# Mutations in a helical minibinder against a cupin domain

A phenylalanine on a strand of the target lies against two helices of the starting binder, at one end of a site built mainly from strands and loops. The target is a cupin type-2 domain-containing protein from Eubacteriales, and the binder is a helical design of 69 residues.

Target sequence: MKEVEVLKSAENYSVGNIGKFGELGQYEYYHPLTKFNIPGKVFVGESLDMTSIEMSVQLLKAGGEIPFDHKHKTNEEIYVVIKGNGEFIVDDERIPVKEGSVIRIGTKAKRRWRNNSDSDLIVMVIQGKERSLVNYNVSDGYME

Starting binder: GKTPYERVREALDRLKEEGDSLTPEEAAEIIEILKTGMEVIAEQGDATPEEKELIRESNPAIKEEEERR

In silico complex, binder last:
Amino acid sequence: MKEVEVLKSAENYSVGNIGKFGELGQYEYYHPLTKFNIPGKVFVGESLDMTSIEMSVQLLKAGGEIPFDHKHKTNEEIYVVIKGNGEFIVDDERIPVKEGSVIRIGTKAKRRWRNNSDSDLIVMVIQGKERSLVNYNVSDGYME
Amino acid sequence: GKTPYERVREALDRLKEEGDSLTPEEAAEIIEILKTGMEVIAEQGDATPEEKELIRESNPAIKEEEERR
Repeated sequence: MKEVEVLKSAENYSVGNIGKFGELGQYEYYHPLTKFNIPGKVFVGESLDMTSIEMSVQLLKAGGEIPFDHKHKTNEEIYVVIKGNGEFIVDDERIPVKEGSVIRIGTKAKRRWRNNSDSDLIVMVIQGKERSLVNYNVSDGYME
Repeated sequence: GKTPYERVREALDRLKEEGDSLTPEEAAEIIEILKTGMEVIAEQGDATPEEKELIRESNPAIKEEEERR
């Protein structure tokens, strides 16, 4: 079972490596409550000690799908298509996606997505608490 | 061990048979097993007709139980 490689854990930063995106099928997420191993999905939040953002990357094989709609209670999400083609269904609207597509979905929208293509679909998912962004663009940064 | 299909089937049968008598904790666990098992079945792109039907049956049962809460 492949796990996130943690290269450094320091007080104010951490470094990891999830390997090549084409090799994501080697990951399994063990769900301790249900005892299923979920293939093709990796989360970095716990291993990197993240406090306000979660990030995952998921590979769906051709024809694979998330089989149900869901919502989030607190976190909004951005989905970034890293490779392949697919389809999102958001509040029952069908939205074709491809490499470079970015989809922000707030807490109130139901969503599911699928790989309706004939090749791998790789999607990065980032979540953060809705309404917590301090500034858009570079305005929060300063020189030190 | 049991297949994802067998585990989802057993969880679904229990939800349908015991729904009103389950504690909130028991229902939440069964629902999580159903959801996680359906993901395992459906994400590989090779679900059998029987697995697809189980997913179709499971979704409304989960929705009904979540609405009861």

All structures and binding effects described here are computed, not measured. Each variant is made from, and compared with, the best design so far, called the parent. The binder's second helix runs from target Phe36 toward the target loop spanning Lys61 to Phe68, with the first and third helices contributing on either side.

## 1. Positions 33, 35 and 44

The variant combining isoleucine 33 to phenylalanine, lysine 35 to methionine and glutamine 44 to glutamate probably sinks far below the parent in affinity. In the parent, binder Ile33 rests on target Thr34 and Phe36, binder Lys35 lies against target Phe68, and binder Gln44 hydrogen-bonds to target Lys61. The variant has no reliable binding geometry, so the loss cannot be traced to one mutation.

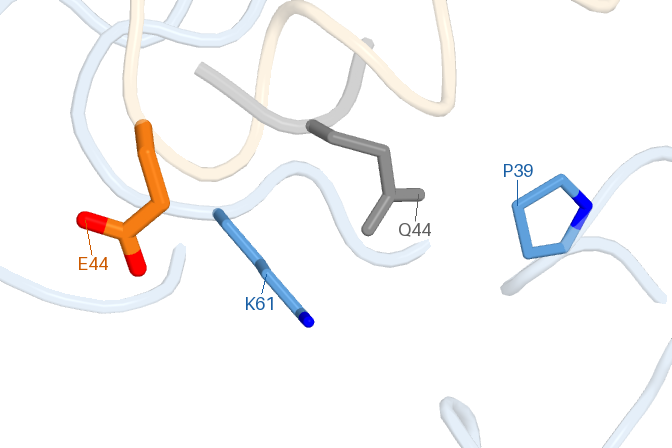
Glutamine 44 to glutamate, overlaid on the parent's pose near target Pro39 and Lys61, with the old side chain gray, the new one orange and target residues blue. These views use one predicted model apiece and draw its polar contacts as dashes; some don't hold up in repeat predictions, and the text doesn't count them.

## 2. Position 7

With arginine 7 to methionine in place, predicted binding is weaker than for the parent. Binder Arg7, in the first helix, both lies against target Phe36 and hydrogen-bonds to the backbone of target Thr34. Methionine preserves the nonpolar contact but has no side-chain donor, which suggests that the hydrogen bond matters.

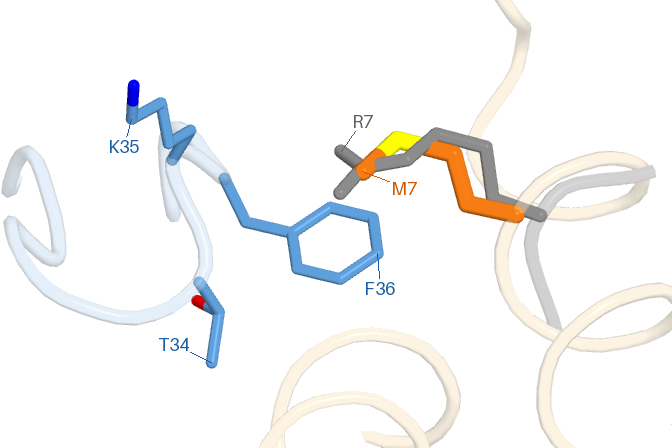
Arginine 7 to methionine, with target Thr34, Lys35 and Phe36.

## 3. Positions 32, 37 and 38

After glutamate 32 to threonine, glycine 37 to isoleucine and methionine 38 to tryptophan, computed affinity comes out far behind. Binder Glu32 originally hydrogen-bonds to target His31, binder Gly37 grazes target Phe36, and binder Met38 contacts target Phe68. No dependable complex emerges. Threonine may be too short to reach the histidine, and two β-branched residues may strain the helix, but these effects are not separated.

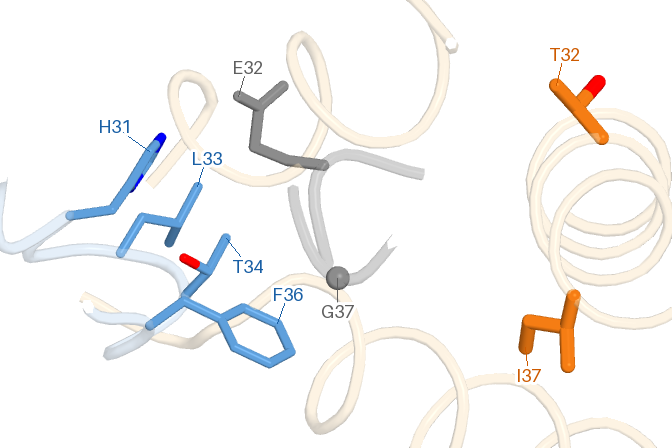
Glutamate 32 to threonine and glycine 37 to isoleucine, overlaid on the parent's pose with target His31, Leu33, Thr34 and Phe36.

## 4. Position 43

With glutamate 43 to glutamine installed, the design is expected to be a superior binder. At the end of the second helix, the glutamate hydrogen-bonds to target Gln58 and touches target Leu60 and Ile66. Glutamine instead lies against target Pro39 and hydrogen-bonds to its backbone. A neutral amide can donate to a backbone carbonyl, as a carboxylate cannot, and probably costs less to bury among nonpolar residues. This variant becomes the parent.

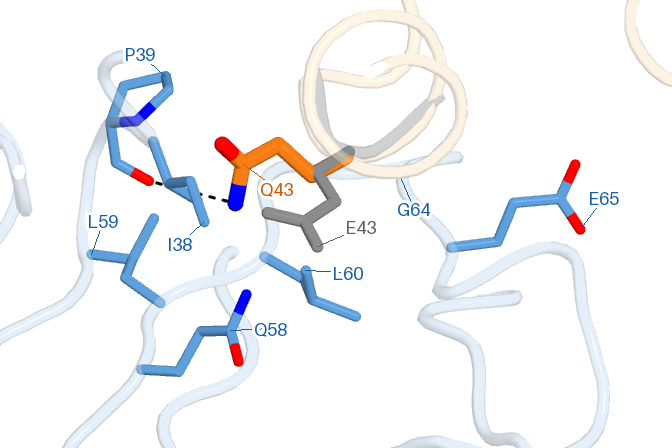
Glutamate 43 to glutamine, with target residues including Pro39, Gln58 and Leu60.

## 5. Positions 37 and 42

Glycine 37 to alanine together with alanine 42 to valine probably drops affinity far below the parent's. Binder Ala42 sits against target Glu65 and Pro67, close enough for a backbone-to-backbone hydrogen bond with Glu65. Although both additions are small, the variant cannot be placed on the target with confidence. Valine could disturb this close approach, but a cost from the alanine near target Phe36 is not excluded.

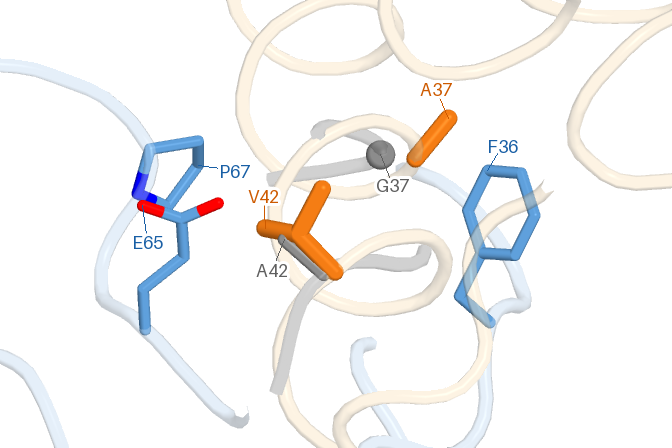
Alanine 42 to valine and glycine 37 to alanine, with target Phe36, Glu65 and Pro67.

## 6. Position 55

With isoleucine 55 to arginine, modelled binding is much weaker. This third-helix residue trades its packing against target Pro67 for a salt bridge with target Glu65. Binder Gln43 gains contact with target Leu60, but binder Glu32 loses target His31 and binder Glu39 loses its salt bridge to target Lys41. The new ion pair apparently cannot pay for the lost packing and the wider rearrangement.

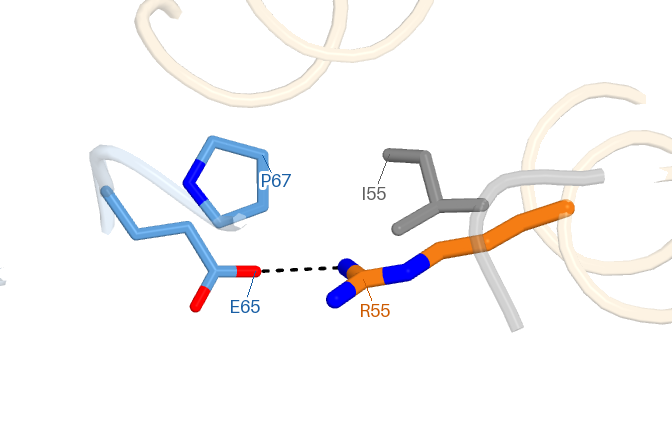
Isoleucine 55 to arginine, with target Glu65 and Pro67.

## 7. Positions 37 and 44

For glycine 37 to leucine with glutamine 44 to phenylalanine, predicted affinity falls well behind. In this parent, binder Gln44 lies against target Pro39 from the loop after the second helix, while binder Gly37 only brushes target Phe36. Both replacements add nonpolar bulk, but without a trustworthy complex the contacts offer no explanation.

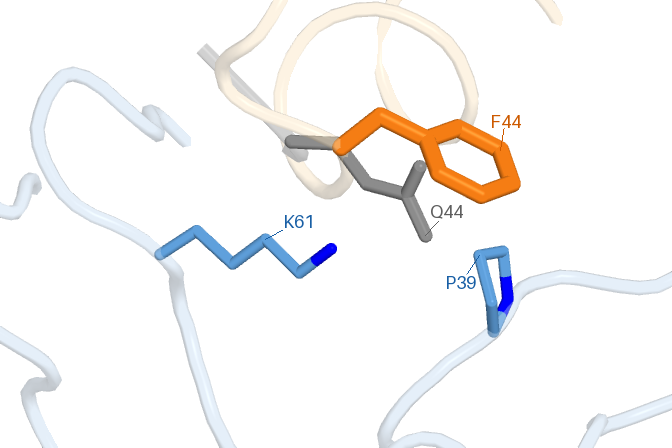
Glutamine 44 to phenylalanine, with target Pro39 and Lys61.

## 8. Positions 36, 42 and 43

Carrying threonine 36 to leucine, alanine 42 to tyrosine and glutamine 43 to tyrosine, the design is predicted to be a far inferior binder. Binder Thr36 normally nestles among target His31, Thr34, Phe36 and Ile38, while binder Ala42 and Gln43 hydrogen-bond to the target backbone. The variant's placement is uncertain. Enlarging all these closely fitted residues at once may prevent the helix from seating.

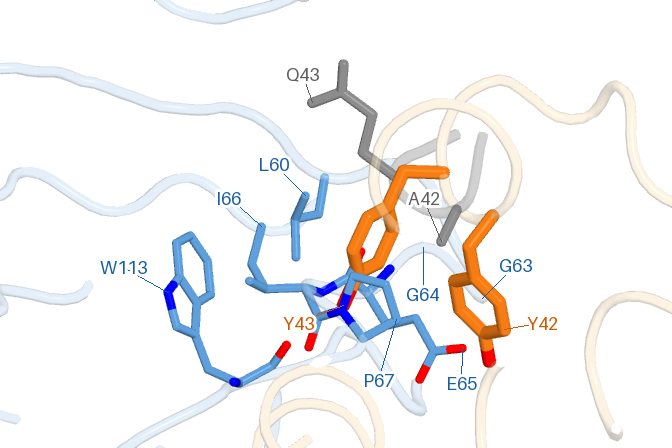
Glutamine 43 to tyrosine and alanine 42 to tyrosine, overlaid on the parent's pose with target residues including Leu60, Glu65 and Pro67.

## 9. Positions 33 and 37

The variant with isoleucine 33 to phenylalanine and glycine 37 to asparagine probably sinks far below the parent in affinity. These positions lie one helical turn apart beside target Phe36, and no credible binding mode remains. Phenylalanine 33 also appears in the first variant, raising the suspicion that a ring fits poorly against target Thr34 and Phe36, though it is not tested alone.

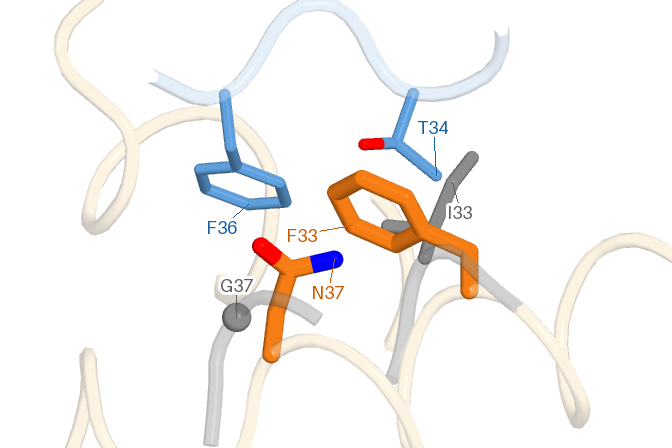
Isoleucine 33 to phenylalanine and glycine 37 to asparagine, overlaid on the parent's pose with target Thr34 and Phe36.

## 10. Positions 39 and 55

With glutamate 39 to methionine and isoleucine 55 to phenylalanine in place, binding is computed to be weaker. In this parent, binder Glu39 forms a salt bridge with target Lys41, hydrogen-bonds to target Gln58 and touches target Ile38 and Ile66. Methionine exchanges all of this for contact with target Phe68. Since binder Phe55 still rests on target Pro67, the missing polar network is the likelier cause.

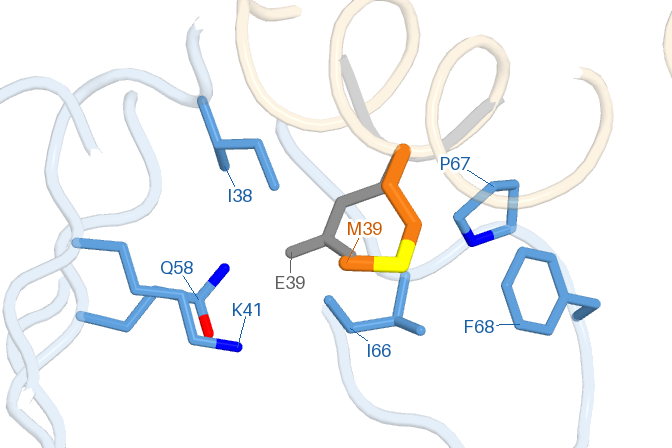
Glutamate 39 to methionine, with target residues including Lys41, Gln58 and Phe68.

## 11. Positions 4, 44 and 59

With proline 4 to isoleucine, glutamine 44 to lysine and asparagine 59 to alanine, expected affinity trails the parent's. Binder Ile4 retains contact with target Phe36. Binder Lys44 leaves target Pro39 and only skirts the loop around the like-charged target Lys61, while binder Ala59 gives up the asparagine's hydrogen bond to the backbone of target Pro67. Binder Val40 also loses target Phe36, and any of these losses could contribute.

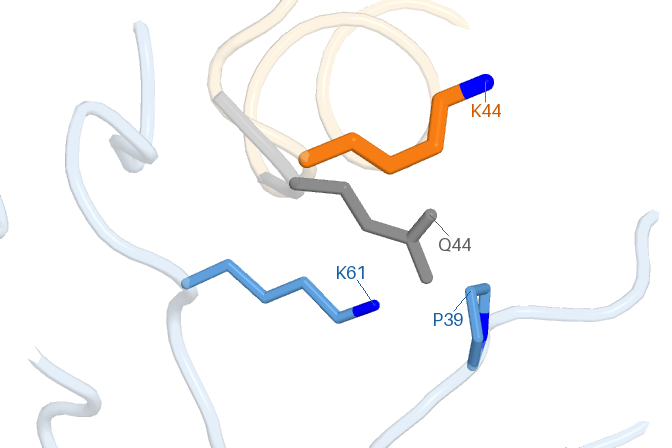
Glutamine 44 to lysine, with target Pro39 and Lys61.

## 12. Positions 33 and 55

Isoleucine 33 to leucine plus isoleucine 55 to tyrosine yields what is predicted to be an inferior binder. Leucine keeps target Phe36 but loses target Thr34, and tyrosine stays against target Pro67. Binder Gln43 gains a backbone hydrogen bond with target Lys61, while binder Glu39 loses target Ile38. Isoleucine's branching may suit position 33 better, although the tyrosine could share the cost.

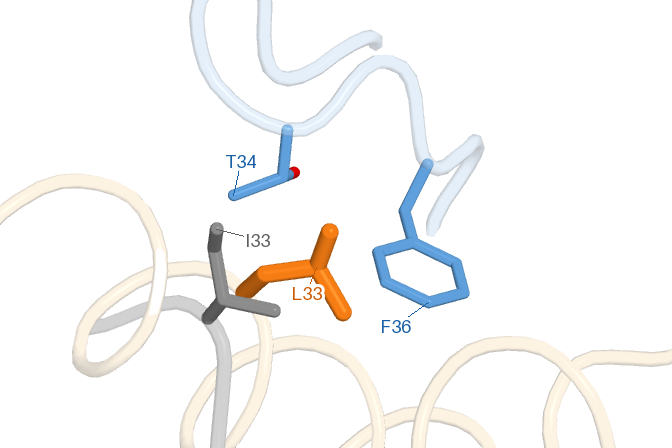
Isoleucine 33 to leucine, with target Thr34 and Phe36.

## 13. Positions 44 and 60

With glutamine 44 to tyrosine and proline 60 to lysine, affinity probably rises above the parent's. Tyrosine extends the contact with target Pro39 to target Leu59 and Lys61, and hydrogen-bonds to the backbone of target Gly40. Binder Arg7 and Gln43 gain hydrogen bonds to the target backbone, while binder Pro4 slips off target Phe36.

Binder position 60 has no persistent target contact before or after. The tyrosine is thus the more visible explanation, but removing a proline from the third helix could also help. Both mutations pass into the new parent.

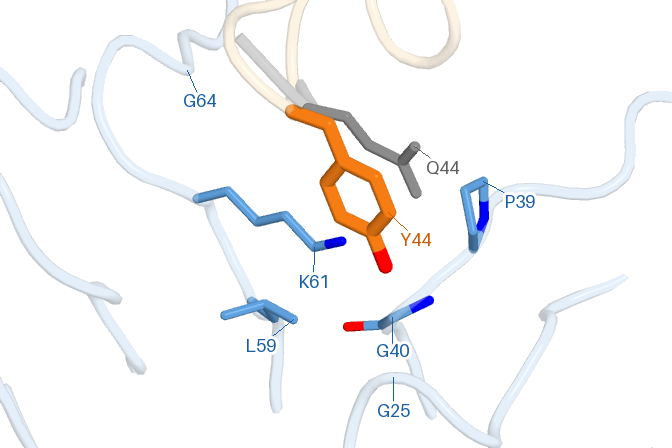
Glutamine 44 to tyrosine, with target residues including Pro39, Gly40, Leu59 and Lys61.

## 14. Positions 43 and 44

With glutamine 43 to valine and tyrosine 44 to glycine in place, predicted binding is about the same as for the parent. Valine loses the hydrogen bonds to the backbones of target Pro39 and Leu59, but packs against target Pro39 and Leu60 and keeps the main-chain bond to target Lys61. Glycine gives up the ring's contacts. Compact nonpolar packing and a more flexible loop may compensate, so neither parental side chain appears indispensable. The parent is retained.

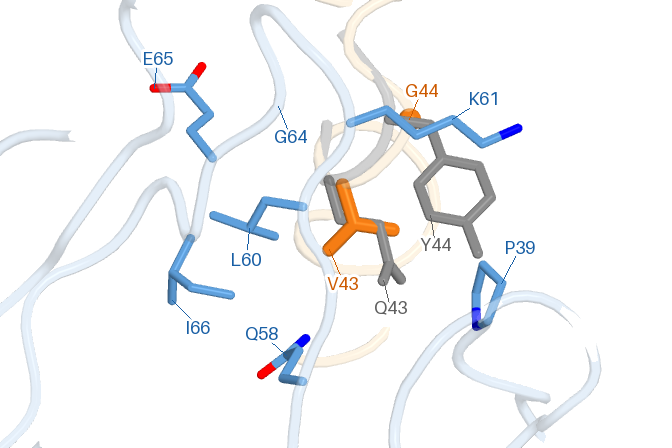
Glutamine 43 to valine and tyrosine 44 to glycine, with target residues including Pro39, Leu60 and Lys61.

## 15. Position 37

The computed affinity of the glycine 37 to tyrosine variant comes out behind. The ring packs against target Phe36, which glycine hardly reaches, and binder Val8 joins it. However, binder Val40 loses Phe36 and binder Arg7 loses its hydrogen bond to the backbone of target Lys35. A large residue can evidently fit here, but seemingly by displacing useful contacts.

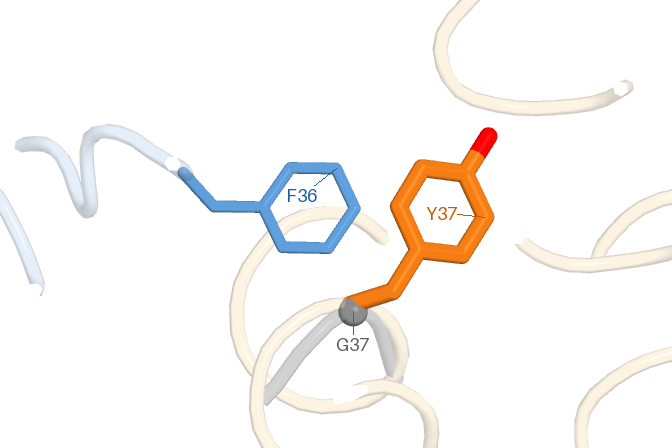
Glycine 37 to tyrosine, with target Phe36.

## 16. Positions 8 and 43

With valine 8 to isoleucine and glutamine 43 to phenylalanine installed, the design is expected to be a much poorer binder. Binder Ile8 makes no lasting target contact. Phenylalanine spreads across target Pro39, Gly40, Leu59, Leu60 and Lys61 but cannot make the amide's hydrogen bonds. Meanwhile, binder Ile33 loses target Phe36, and binder Glu39 loses target Gln58 and Phe68. Because valine can do without the amide's bonds, a shift of the helix caused by the ring's bulk is the more plausible reading.

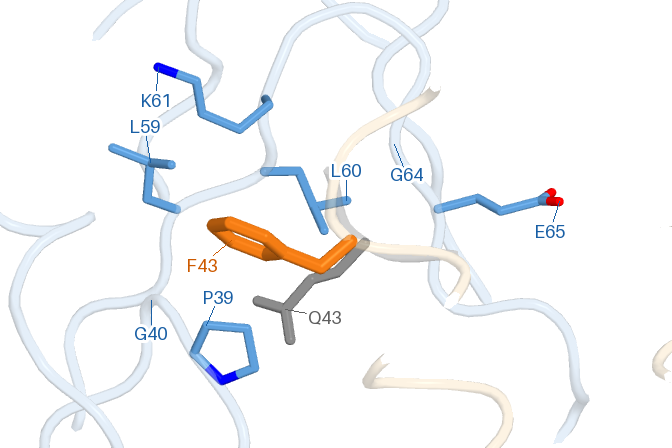
Glutamine 43 to phenylalanine, with target residues including Pro39, Leu59, Leu60 and Lys61.

## 17. Positions 33 and 43

Isoleucine 33 to tyrosine with glutamine 43 to methionine probably takes affinity far below the parent's. The pair puts a ring beside target Thr34 and Phe36 and removes the amide that bonds to the backbones of target Pro39 and Leu59. No convincing complex results, as with both earlier variants bearing an aromatic residue at binder position 33, but methionine's share is unknown.

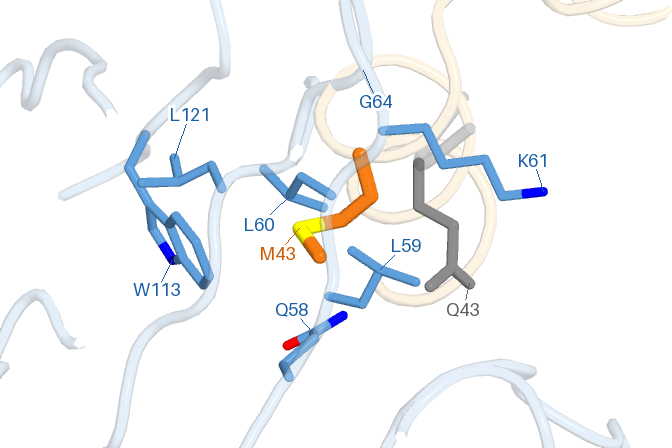
Glutamine 43 to methionine, overlaid on the parent's pose with target residues including Gln58, Leu59, Leu60 and Lys61.

## 18. Positions 23, 24 and 35

With threonine 23 to serine, proline 24 to aspartate and lysine 35 to methionine, modelled binding is stronger. Binder Met35 lies against target Phe68 as lysine does, and its uncharged side chain may suit the ring better. Binder positions 23 and 24 make no steady target contact, although serine and aspartate can stabilize the start of a helix. The unchanged contacts do not identify the cause, but methionine 35 now looks an unlikely sole culprit in the first variant. All three mutations carry forward.

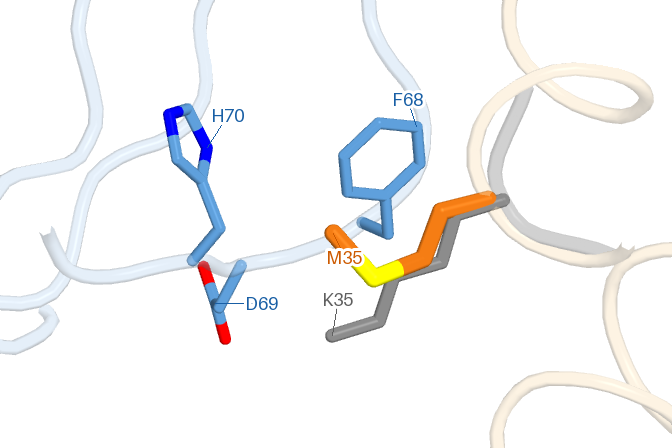
Lysine 35 to methionine, with target Phe68, Asp69 and His70.

## 19. Positions 39, 42 and 44

After glutamate 39 to serine, alanine 42 to leucine and tyrosine 44 to phenylalanine, predicted affinity comes out far behind. Serine loses the links to target Lys41 and Gln58, and phenylalanine loses target Leu59 and the hydrogen bond to target Gly40. Leucine keeps alanine's contacts with target Glu65 and Pro67, yet binder Met38 and Ile55 leave target Phe68 and Pro67, respectively. The missing glutamate is a likely contributor, possibly compounded by leucine crowding the target loop.

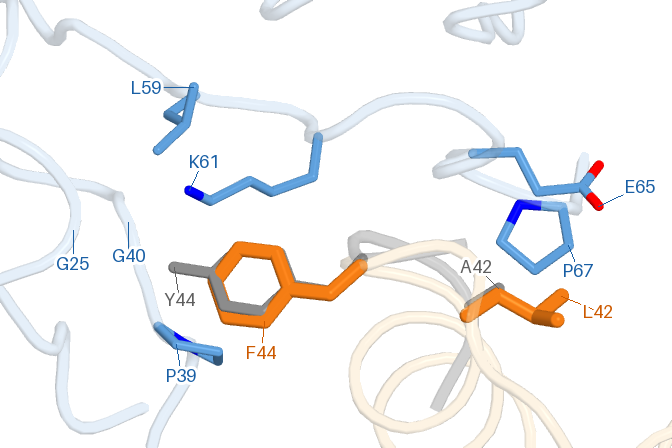
Tyrosine 44 to phenylalanine and alanine 42 to leucine, with target residues including Pro39, Gly40, Glu65 and Pro67.

## The final design

The best design is variant 18, which combines Ser23, Asp24, Met35, Gln43, Tyr44 and Lys60. It is predicted to bind far better than the starting design, with a confidently modelled interface.

Final binder: GKTPYERVREALDRLKEEGDSLSDEEAAEIIEILMTGMEVIAQYGDATPEEKELIRESNKAIKEEEERR

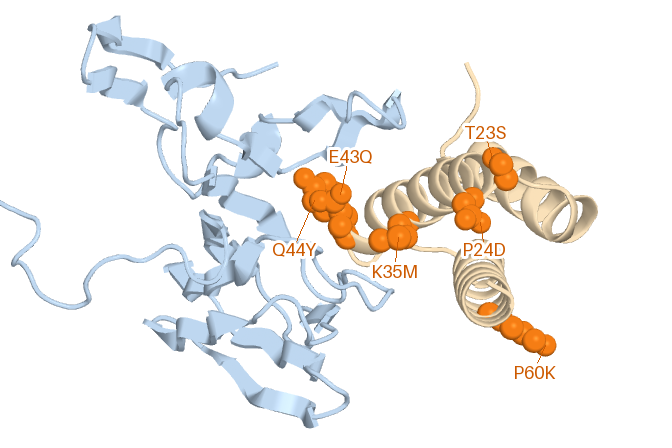
The final complex, with the target pale blue, the binder pale orange and side chains that differ from the start as orange spheres.

## What the target wants from a binder

Around target Phe36, the predictions favor close aliphatic packing from binder Ile33, Thr36 and Val40, with Gly37 left small. Binder Arg7 adds hydrogen bonds to the target backbone, and binder Glu32 engages target His31. In the middle of the site, they favor glutamate at binder position 39 to reach target Lys41 and Gln58.

Near target Pro39, the favored residue at binder position 43 is neutral and modest in size: glutamine alongside Tyr44, or valine alongside Gly44. Along the target loop, the best design places Met35 and Met38 against target Phe68, and Ala42 and Ile55 against target Pro67, whose backbone bonds to binder Asn59.

The predictions argue against methionine at binder position 7, glutamate at 43, tyrosine at 37 and arginine at 55, each tested alone. Combined mutations also caution against aromatic rings at 33 and 43, larger residues at 42 and removal of Glu39. Overall, they favor side chains that add packing or backbone hydrogen bonds while leaving the rest of the second helix seated.